The target was the starter acyltransferase (SAT) domain of the non-reducing polyketide synthase pks12 from Talaromyces marneffei.

Target sequence: TDTMSGMISLPLLTIMQIVQYFQYLETREITHSQFVEEIRIGGAQGYCGGLLPAAAIAASRNEDEVVHNAGIALRLALAIGAYAELGDDENIPGPTTVVLRTKYSGQAEEIVSKFPGTYISAITDPETISIVGPVNVVEELRAYAEGQGIKATKLHLRGKVH

Starting minibinder sequence: REETAVFPFPASEDVVLRLLEVLEAFGPPVEVGGATIFTFQLSKRITLEFRVIYDPRTERATLTITIRH

Nothing here was measured experimentally; all structures and binding outcomes are computational predictions.

## Round 1

Replacement p.Val15Lys, in the binder's helix, was predicted to fall far below the starting design. Val15 had packed against target Phe22 and Gln23, whereas the lysine variant could not be placed reliably. A long, charged side chain probably suited this partly nonpolar site poorly. Valine stayed.

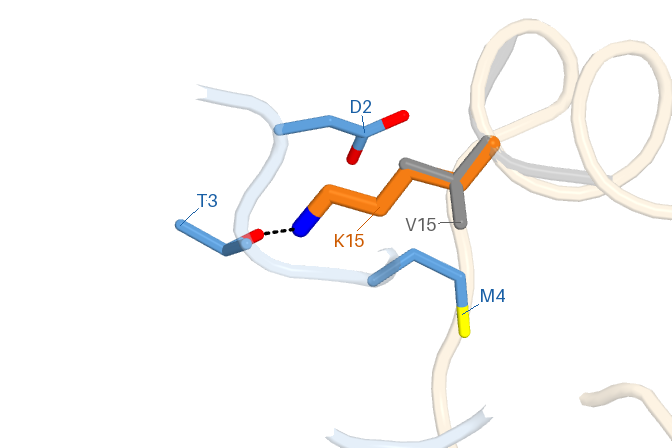
Close-up of p.Val15Lys with the old binder overlaid on the new pose, showing the old side chain in gray, the new in orange, and target Asp2, Thr3 and Met4 in blue. Dashes in these pictures mark polar contacts in a single prediction; some don't hold up in repeat predictions, and the text doesn't count them.

## Round 2

Of the starting design and the p.Leu48Tyr variant, the better predicted binder was the variant. On strand 4, Leu48 had touched target Leu78. Tyrosine kept that contact, reached target Met7 and hydrogen-bonded to its backbone. Binder Phe40 and Phe50 also gained packing against Leu78, so the benefit may have been spread across the region. Tyr48 was carried forward.

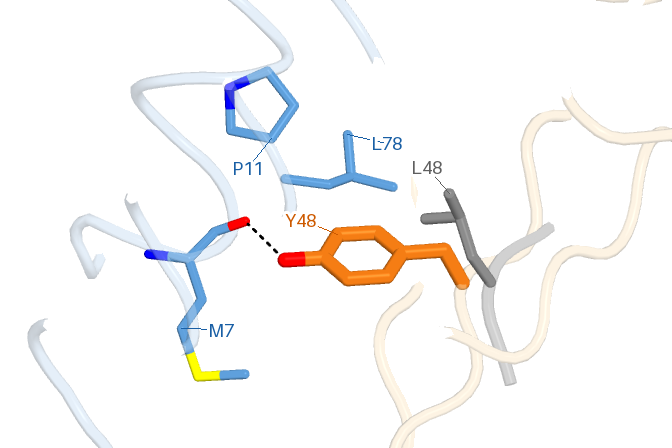
Replacement p.Leu48Tyr with target Met7, Pro11 and Leu78.

## Round 3

With p.Arg45Asn and p.Phe50Ala, predicted recognition of the target was poorer than in the best design so far. Loop residue Arg45 had formed a salt bridge with target Glu90, and Phe50, on strand 4, had covered target Ile15 and Leu78. Neither new side chain held a lasting contact. Either loss could have mattered, and both replacements were dropped.

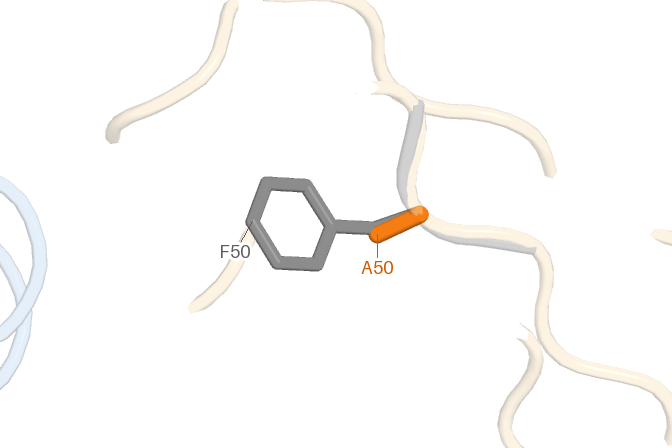
Replacement p.Phe50Ala, with the old binder overlaid on the new pose.

## Round 4

When p.Ile46Val was applied, modelled binding stayed about the same. On strand 4, isoleucine had met target Met7, Leu86 and Ile92, while the shorter valine reached only Ile92. New packing elsewhere, including binder Leu42 against target Pro93, may have compensated. Ile46 was retained.

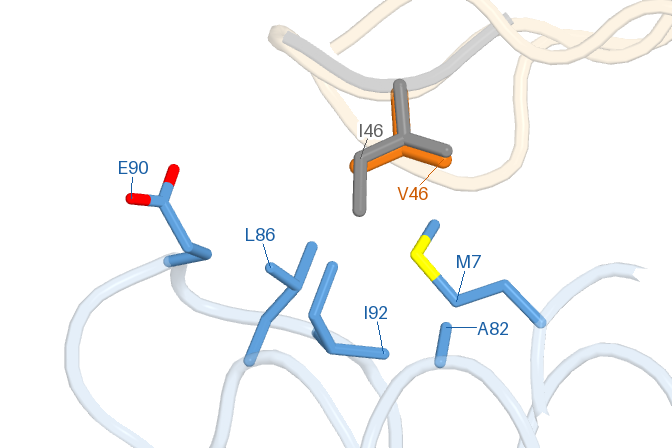
Replacement p.Ile46Val with target Met7, Leu86 and Ile92.

## Round 5

The variant with p.Ile46Val and p.Ile67Val was predicted to bind about as tightly as the best design so far. Val46 kept only target Met7, while Val67, on strand 5, preserved contact with target Met7 and Ile8. This patch apparently tolerated slightly smaller branched side chains. Neither was adopted.

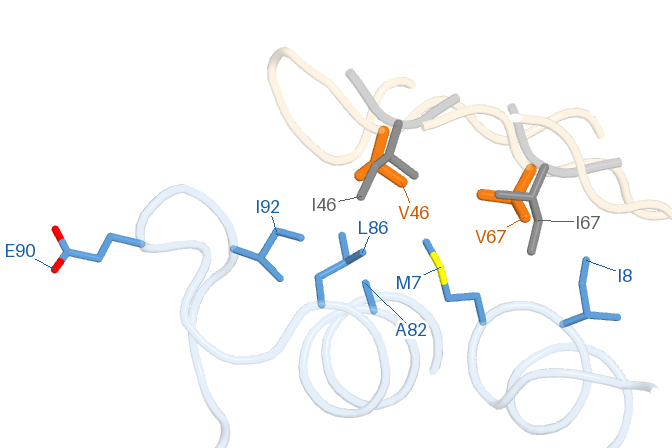
Replacements p.Ile46Val and p.Ile67Val with target Met7, Ile8, Leu86 and Ile92.

## Round 6

Replacements p.Phe40Tyr and p.His69Asn roughly matched the best design so far in the predictions. On strand 3, Tyr40 still touched target Leu78 and added a hydrogen bond to target Arg75. His69, on strand 5, had rested against target Met7 and Leu86, but asparagine only grazed Leu86 and Glu90. A gain and a loss may have cancelled, and the pair was set aside.

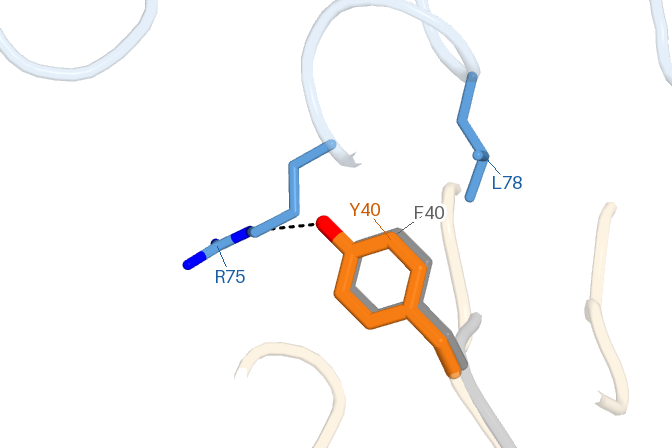
Replacement p.Phe40Tyr with target Arg75 and Leu78.

## Round 7

Between the best design so far and the variant with p.Phe26Trp and p.Tyr48Val, neither was the clearly better predicted binder. In the helix, Trp26 covered target Leu74, Arg75 and Leu78, as phenylalanine had. Val48 kept Leu78 but lost both the packing and the hydrogen bond with target Met7. The contacts left it unclear why this cost so little. Neither replacement was kept.

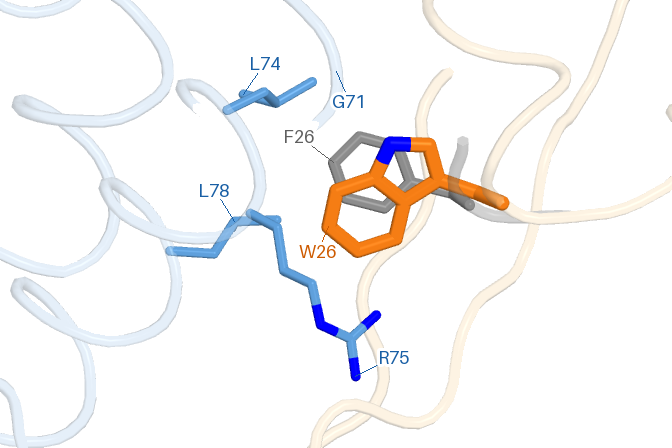
Replacement p.Phe26Trp with target Gly71, Leu74, Arg75 and Leu78.

## Round 8

In the p.Phe7His variant, computed recognition was about equal to that of the best design so far. Both rings lay against target Leu12 and Met16 from strand 1, suggesting that this position did not require a strongly hydrophobic side chain. Histidine was not adopted.

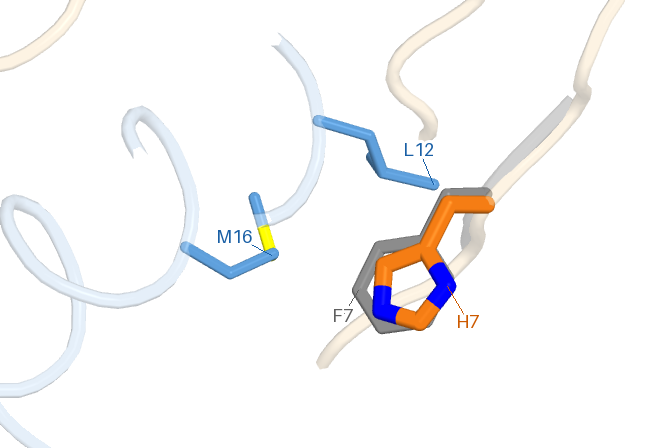
Replacement p.Phe7His with target Leu12 and Met16.

## Round 9

With p.Glu3Leu applied, predicted binding probably weakened. Glu3, on strand 1, had hydrogen-bonded to the side chain and backbone of target Ser5 and touched target Ile8. Leucine only brushed these residues, and its side chain cannot form hydrogen bonds, which could account for a decline. Glu3 stayed.

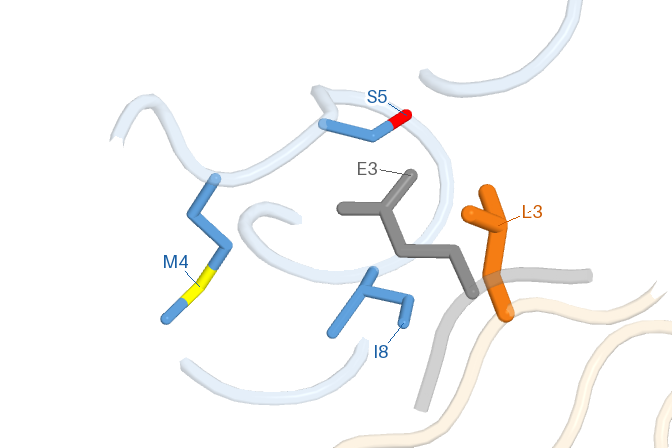
Replacement p.Glu3Leu with target Met4, Ser5 and Ile8.

## Round 10

Against the best design so far, the variant with p.Glu3Ile and p.Val15Lys was predicted to bind far more weakly. Glu3 had engaged target Ser5 and Ile8, and Val15 target Phe22 and Gln23, but no dependable bound arrangement emerged for the variant. Lys15 alone had done the same in round 1, so it was the likelier cause. Both were discarded.

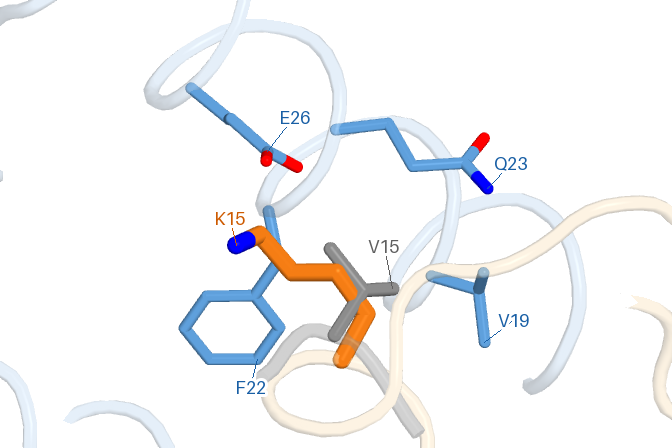
Replacement p.Val15Lys with target Val19, Phe22, Gln23 and Glu26.

## Round 11

Replacement p.Ile65Leu stood about level with the best design so far in the predictions. On strand 5, leucine kept target Leu12 and added target Ile8, while binder Ala5 lost its own contact with Ile8. Packing seemed merely redistributed, and Ile65 was retained.

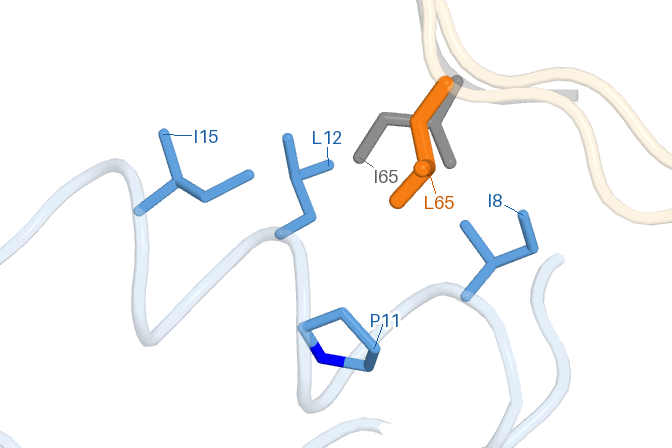
Replacement p.Ile65Leu with target Ile8, Pro11, Leu12 and Ile15.

## Round 12

Of the p.Phe9Met variant and the best design so far, neither was predicted to bind clearly better. On strand 1, methionine took over the ring's contact with target Val19, so a flexible nonpolar chain apparently served as well as an aromatic one. Phe9 stayed.

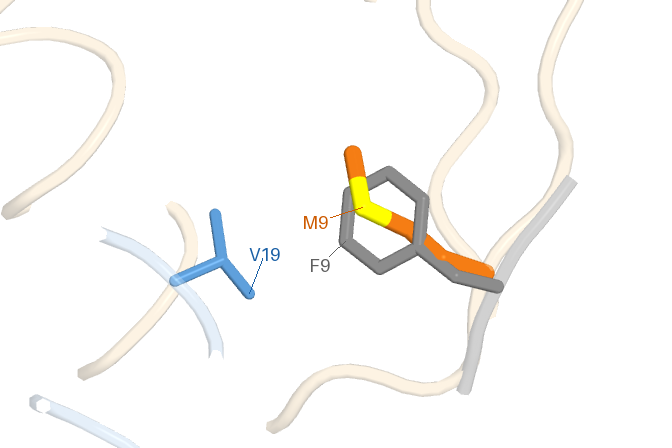
Replacement p.Phe9Met with target Val19.

## Round 13

With p.Phe7Glu and p.Phe40Tyr, predicted recognition improved over the best design so far. Glu7 still lay against target Leu12 and Met16, and Tyr40 against target Leu78, without the hydrogen bond seen in round 6. These unchanged contacts did not explain the gain, and neither replacement was tested alone. Both were carried forward.

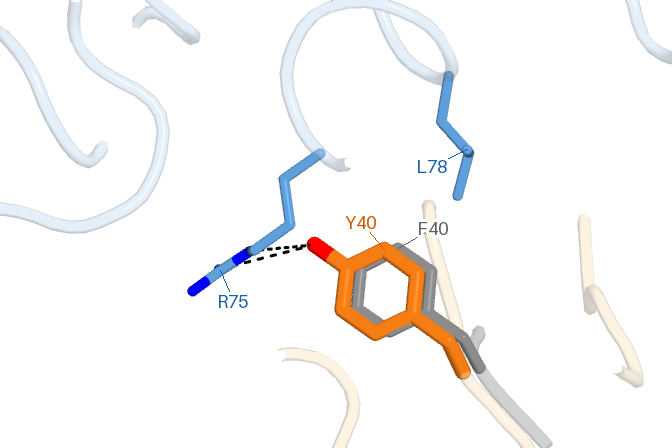
Replacement p.Phe40Tyr with target Arg75 and Leu78.

## Round 14

When p.Arg18Trp and p.Phe50Tyr were applied, modelled binding weakened greatly. In the helix, Arg18 had packed against target Phe22 and formed salt bridges with target Glu63 and Asp64. Tryptophan touched target Phe22, Leu25 and Glu63 but offered no charge. Tyr50 kept target Ile15 and lost Leu78. Lost charge pairing, a hydroxyl in a nonpolar patch, or both may have been responsible. The pair was dropped.

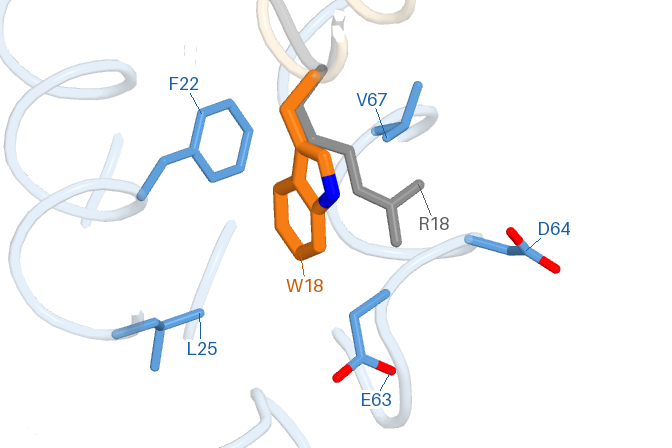
Replacement p.Arg18Trp with target Phe22, Leu25, Glu63 and Asp64.

## Round 15

The p.Val15Ala variant and the best design so far were predicted to bind about equally. Alanine lost target Phe22 but kept Gln23, which gained hydrogen bonds to the backbone of binder Ala11 and Ser12. Shrinking this side chain seemed much easier to accommodate than introducing lysine. Val15 was retained.

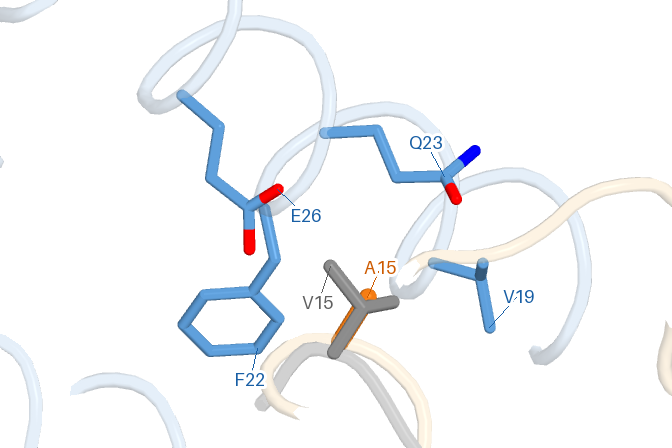
Replacement p.Val15Ala with target Val19, Phe22, Gln23 and Glu26.

## Round 16

Replacement p.Tyr48Phe roughly matched the best design so far in computed binding. Phenylalanine kept target Leu78 but gave up the packing and hydrogen bond with target Met7. That bond therefore appeared dispensable here, which cautioned against crediting it alone for the gain in round 2. Tyr48 stayed.

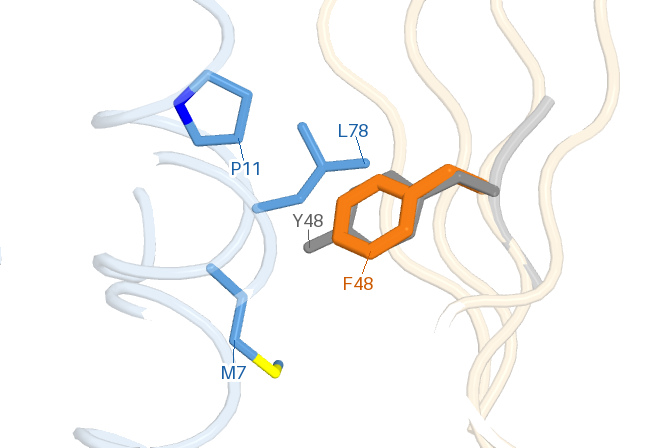
Replacement p.Tyr48Phe with target Met7, Pro11 and Leu78.

## Round 17

Of the best design so far and the variant with p.Ala11Ile and p.Ile67Val, the better predicted binder was the variant. Loop residue Ala11 had only skimmed target Gln23, whereas isoleucine settled against target Val19. Val67 kept target Met7 and Ile8. Added hydrophobic contact from the loop was a plausible explanation, although neither replacement was isolated. Both were carried forward.

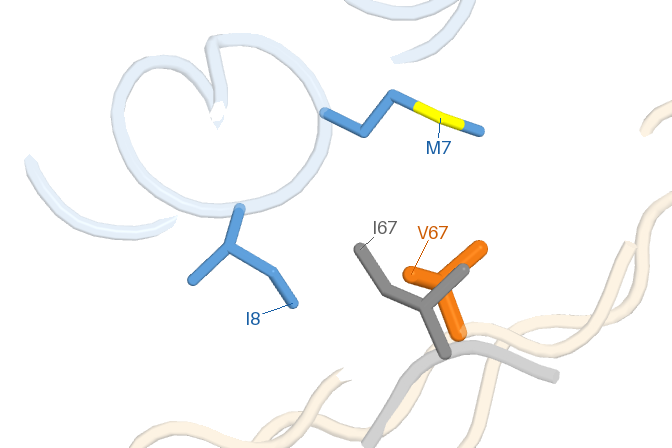
Replacement p.Ile67Val with target Met7 and Ile8.

## Round 18

With p.Glu7Met and p.Ser12Tyr, predicted recognition was about equal to that of the best design so far. Met7 of the binder kept target Leu12 and added Met16. In the loop, Tyr12 traded serine's hydrogen bond to target Glu26 for packing against Gln23 and Glu26 and a backbone hydrogen bond to Gln23. Binder Pro10 lost its own bond to Gln23, so the changes may have balanced. Neither was kept.

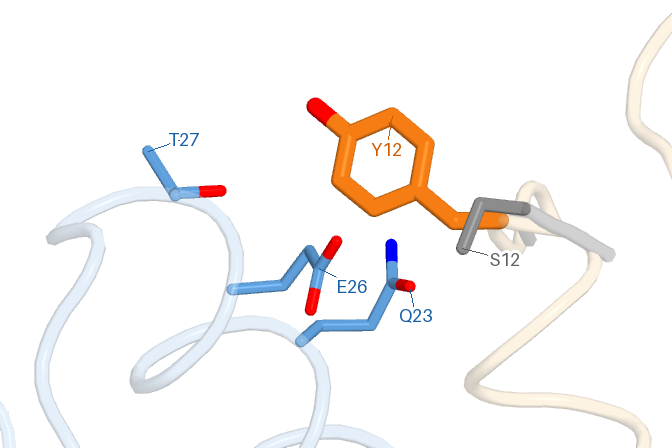
Replacement p.Ser12Tyr with target Gln23, Glu26 and Thr27.

## Round 19

When p.Ile11Asn and p.Tyr48Trp were applied, predicted binding probably weakened. Asn11 touched target Gln23 in place of Val19. Trp48 preserved tyrosine's contacts and added target Ala82, but binder Tyr40 and Leu42 lost packing against target Arg75 and Leu78, respectively. A more polar loop or crowding by the larger ring could have contributed. Both were discarded.

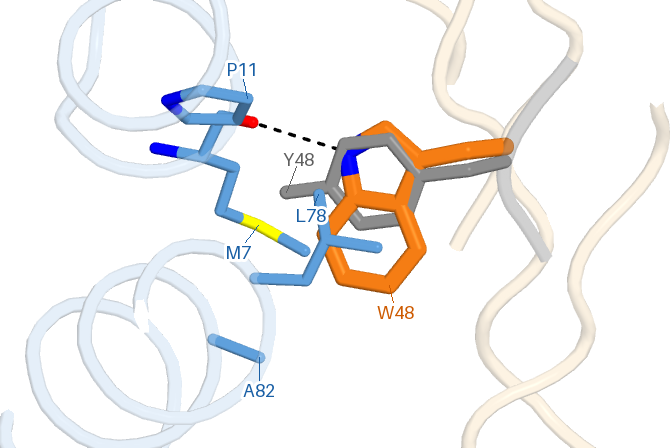
Replacement p.Tyr48Trp with target Met7, Pro11, Leu78 and Ala82.

## Final design

The overall best came from round 17 and carried p.Phe7Glu, p.Ala11Ile, p.Phe40Tyr, p.Leu48Tyr and p.Ile67Val. It was predicted to bind far better than the starting design, with a confidently modelled interface.

Final sequence: REETAVEPFPISEDVVLRLLEVLEAFGPPVEVGGATIFTYQLSKRITYEFRVIYDPRTERATLTITVRH

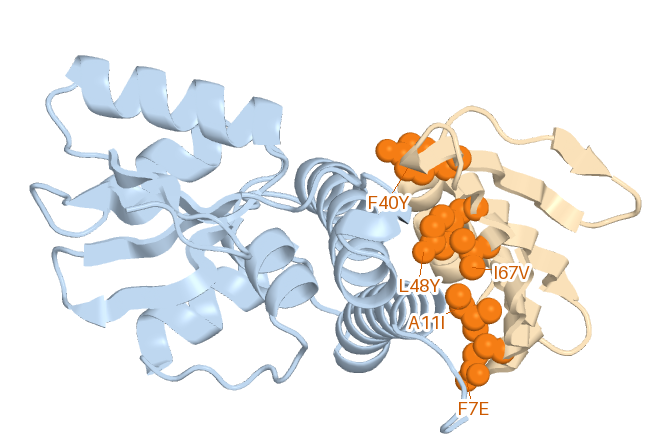
The whole final complex, with the target in pale blue, the binder in pale orange and side chains that differ from the start as orange spheres.

## What the predictions favored

The predictions favored a broad nonpolar face against the target's helices. Binder aromatics Phe26, Tyr40, Tyr48 and Phe50 gathered around target Leu78, and branched side chains at binder positions 46, 65 and 67 covered the patch formed by target Met7, Ile8 and Leu12. Tyrosine outperformed leucine at position 48, although phenylalanine later served about as well. Binder Ile11, against target Val19, belonged to a favorable pair, as did Glu7 and Tyr40, but their individual contributions remained unresolved. Position 7 accepted varied chemistry, and positions 9, 46 and 65 tolerated modest nonpolar swaps.

Around that face, the favored designs kept polar partners: binder Glu3 for target Ser5, binder Arg18 for target Glu63 and Asp64, and binder Arg45 for target Glu90. Binder position 15 suited a small nonpolar side chain, and lysine there was the clearest thing to avoid. Leucine at position 3 was probably unfavorable, as was Asn11 combined with Trp48. Replacing Phe50 together with either arginine lowered predicted binding, so the predictions favored keeping all three.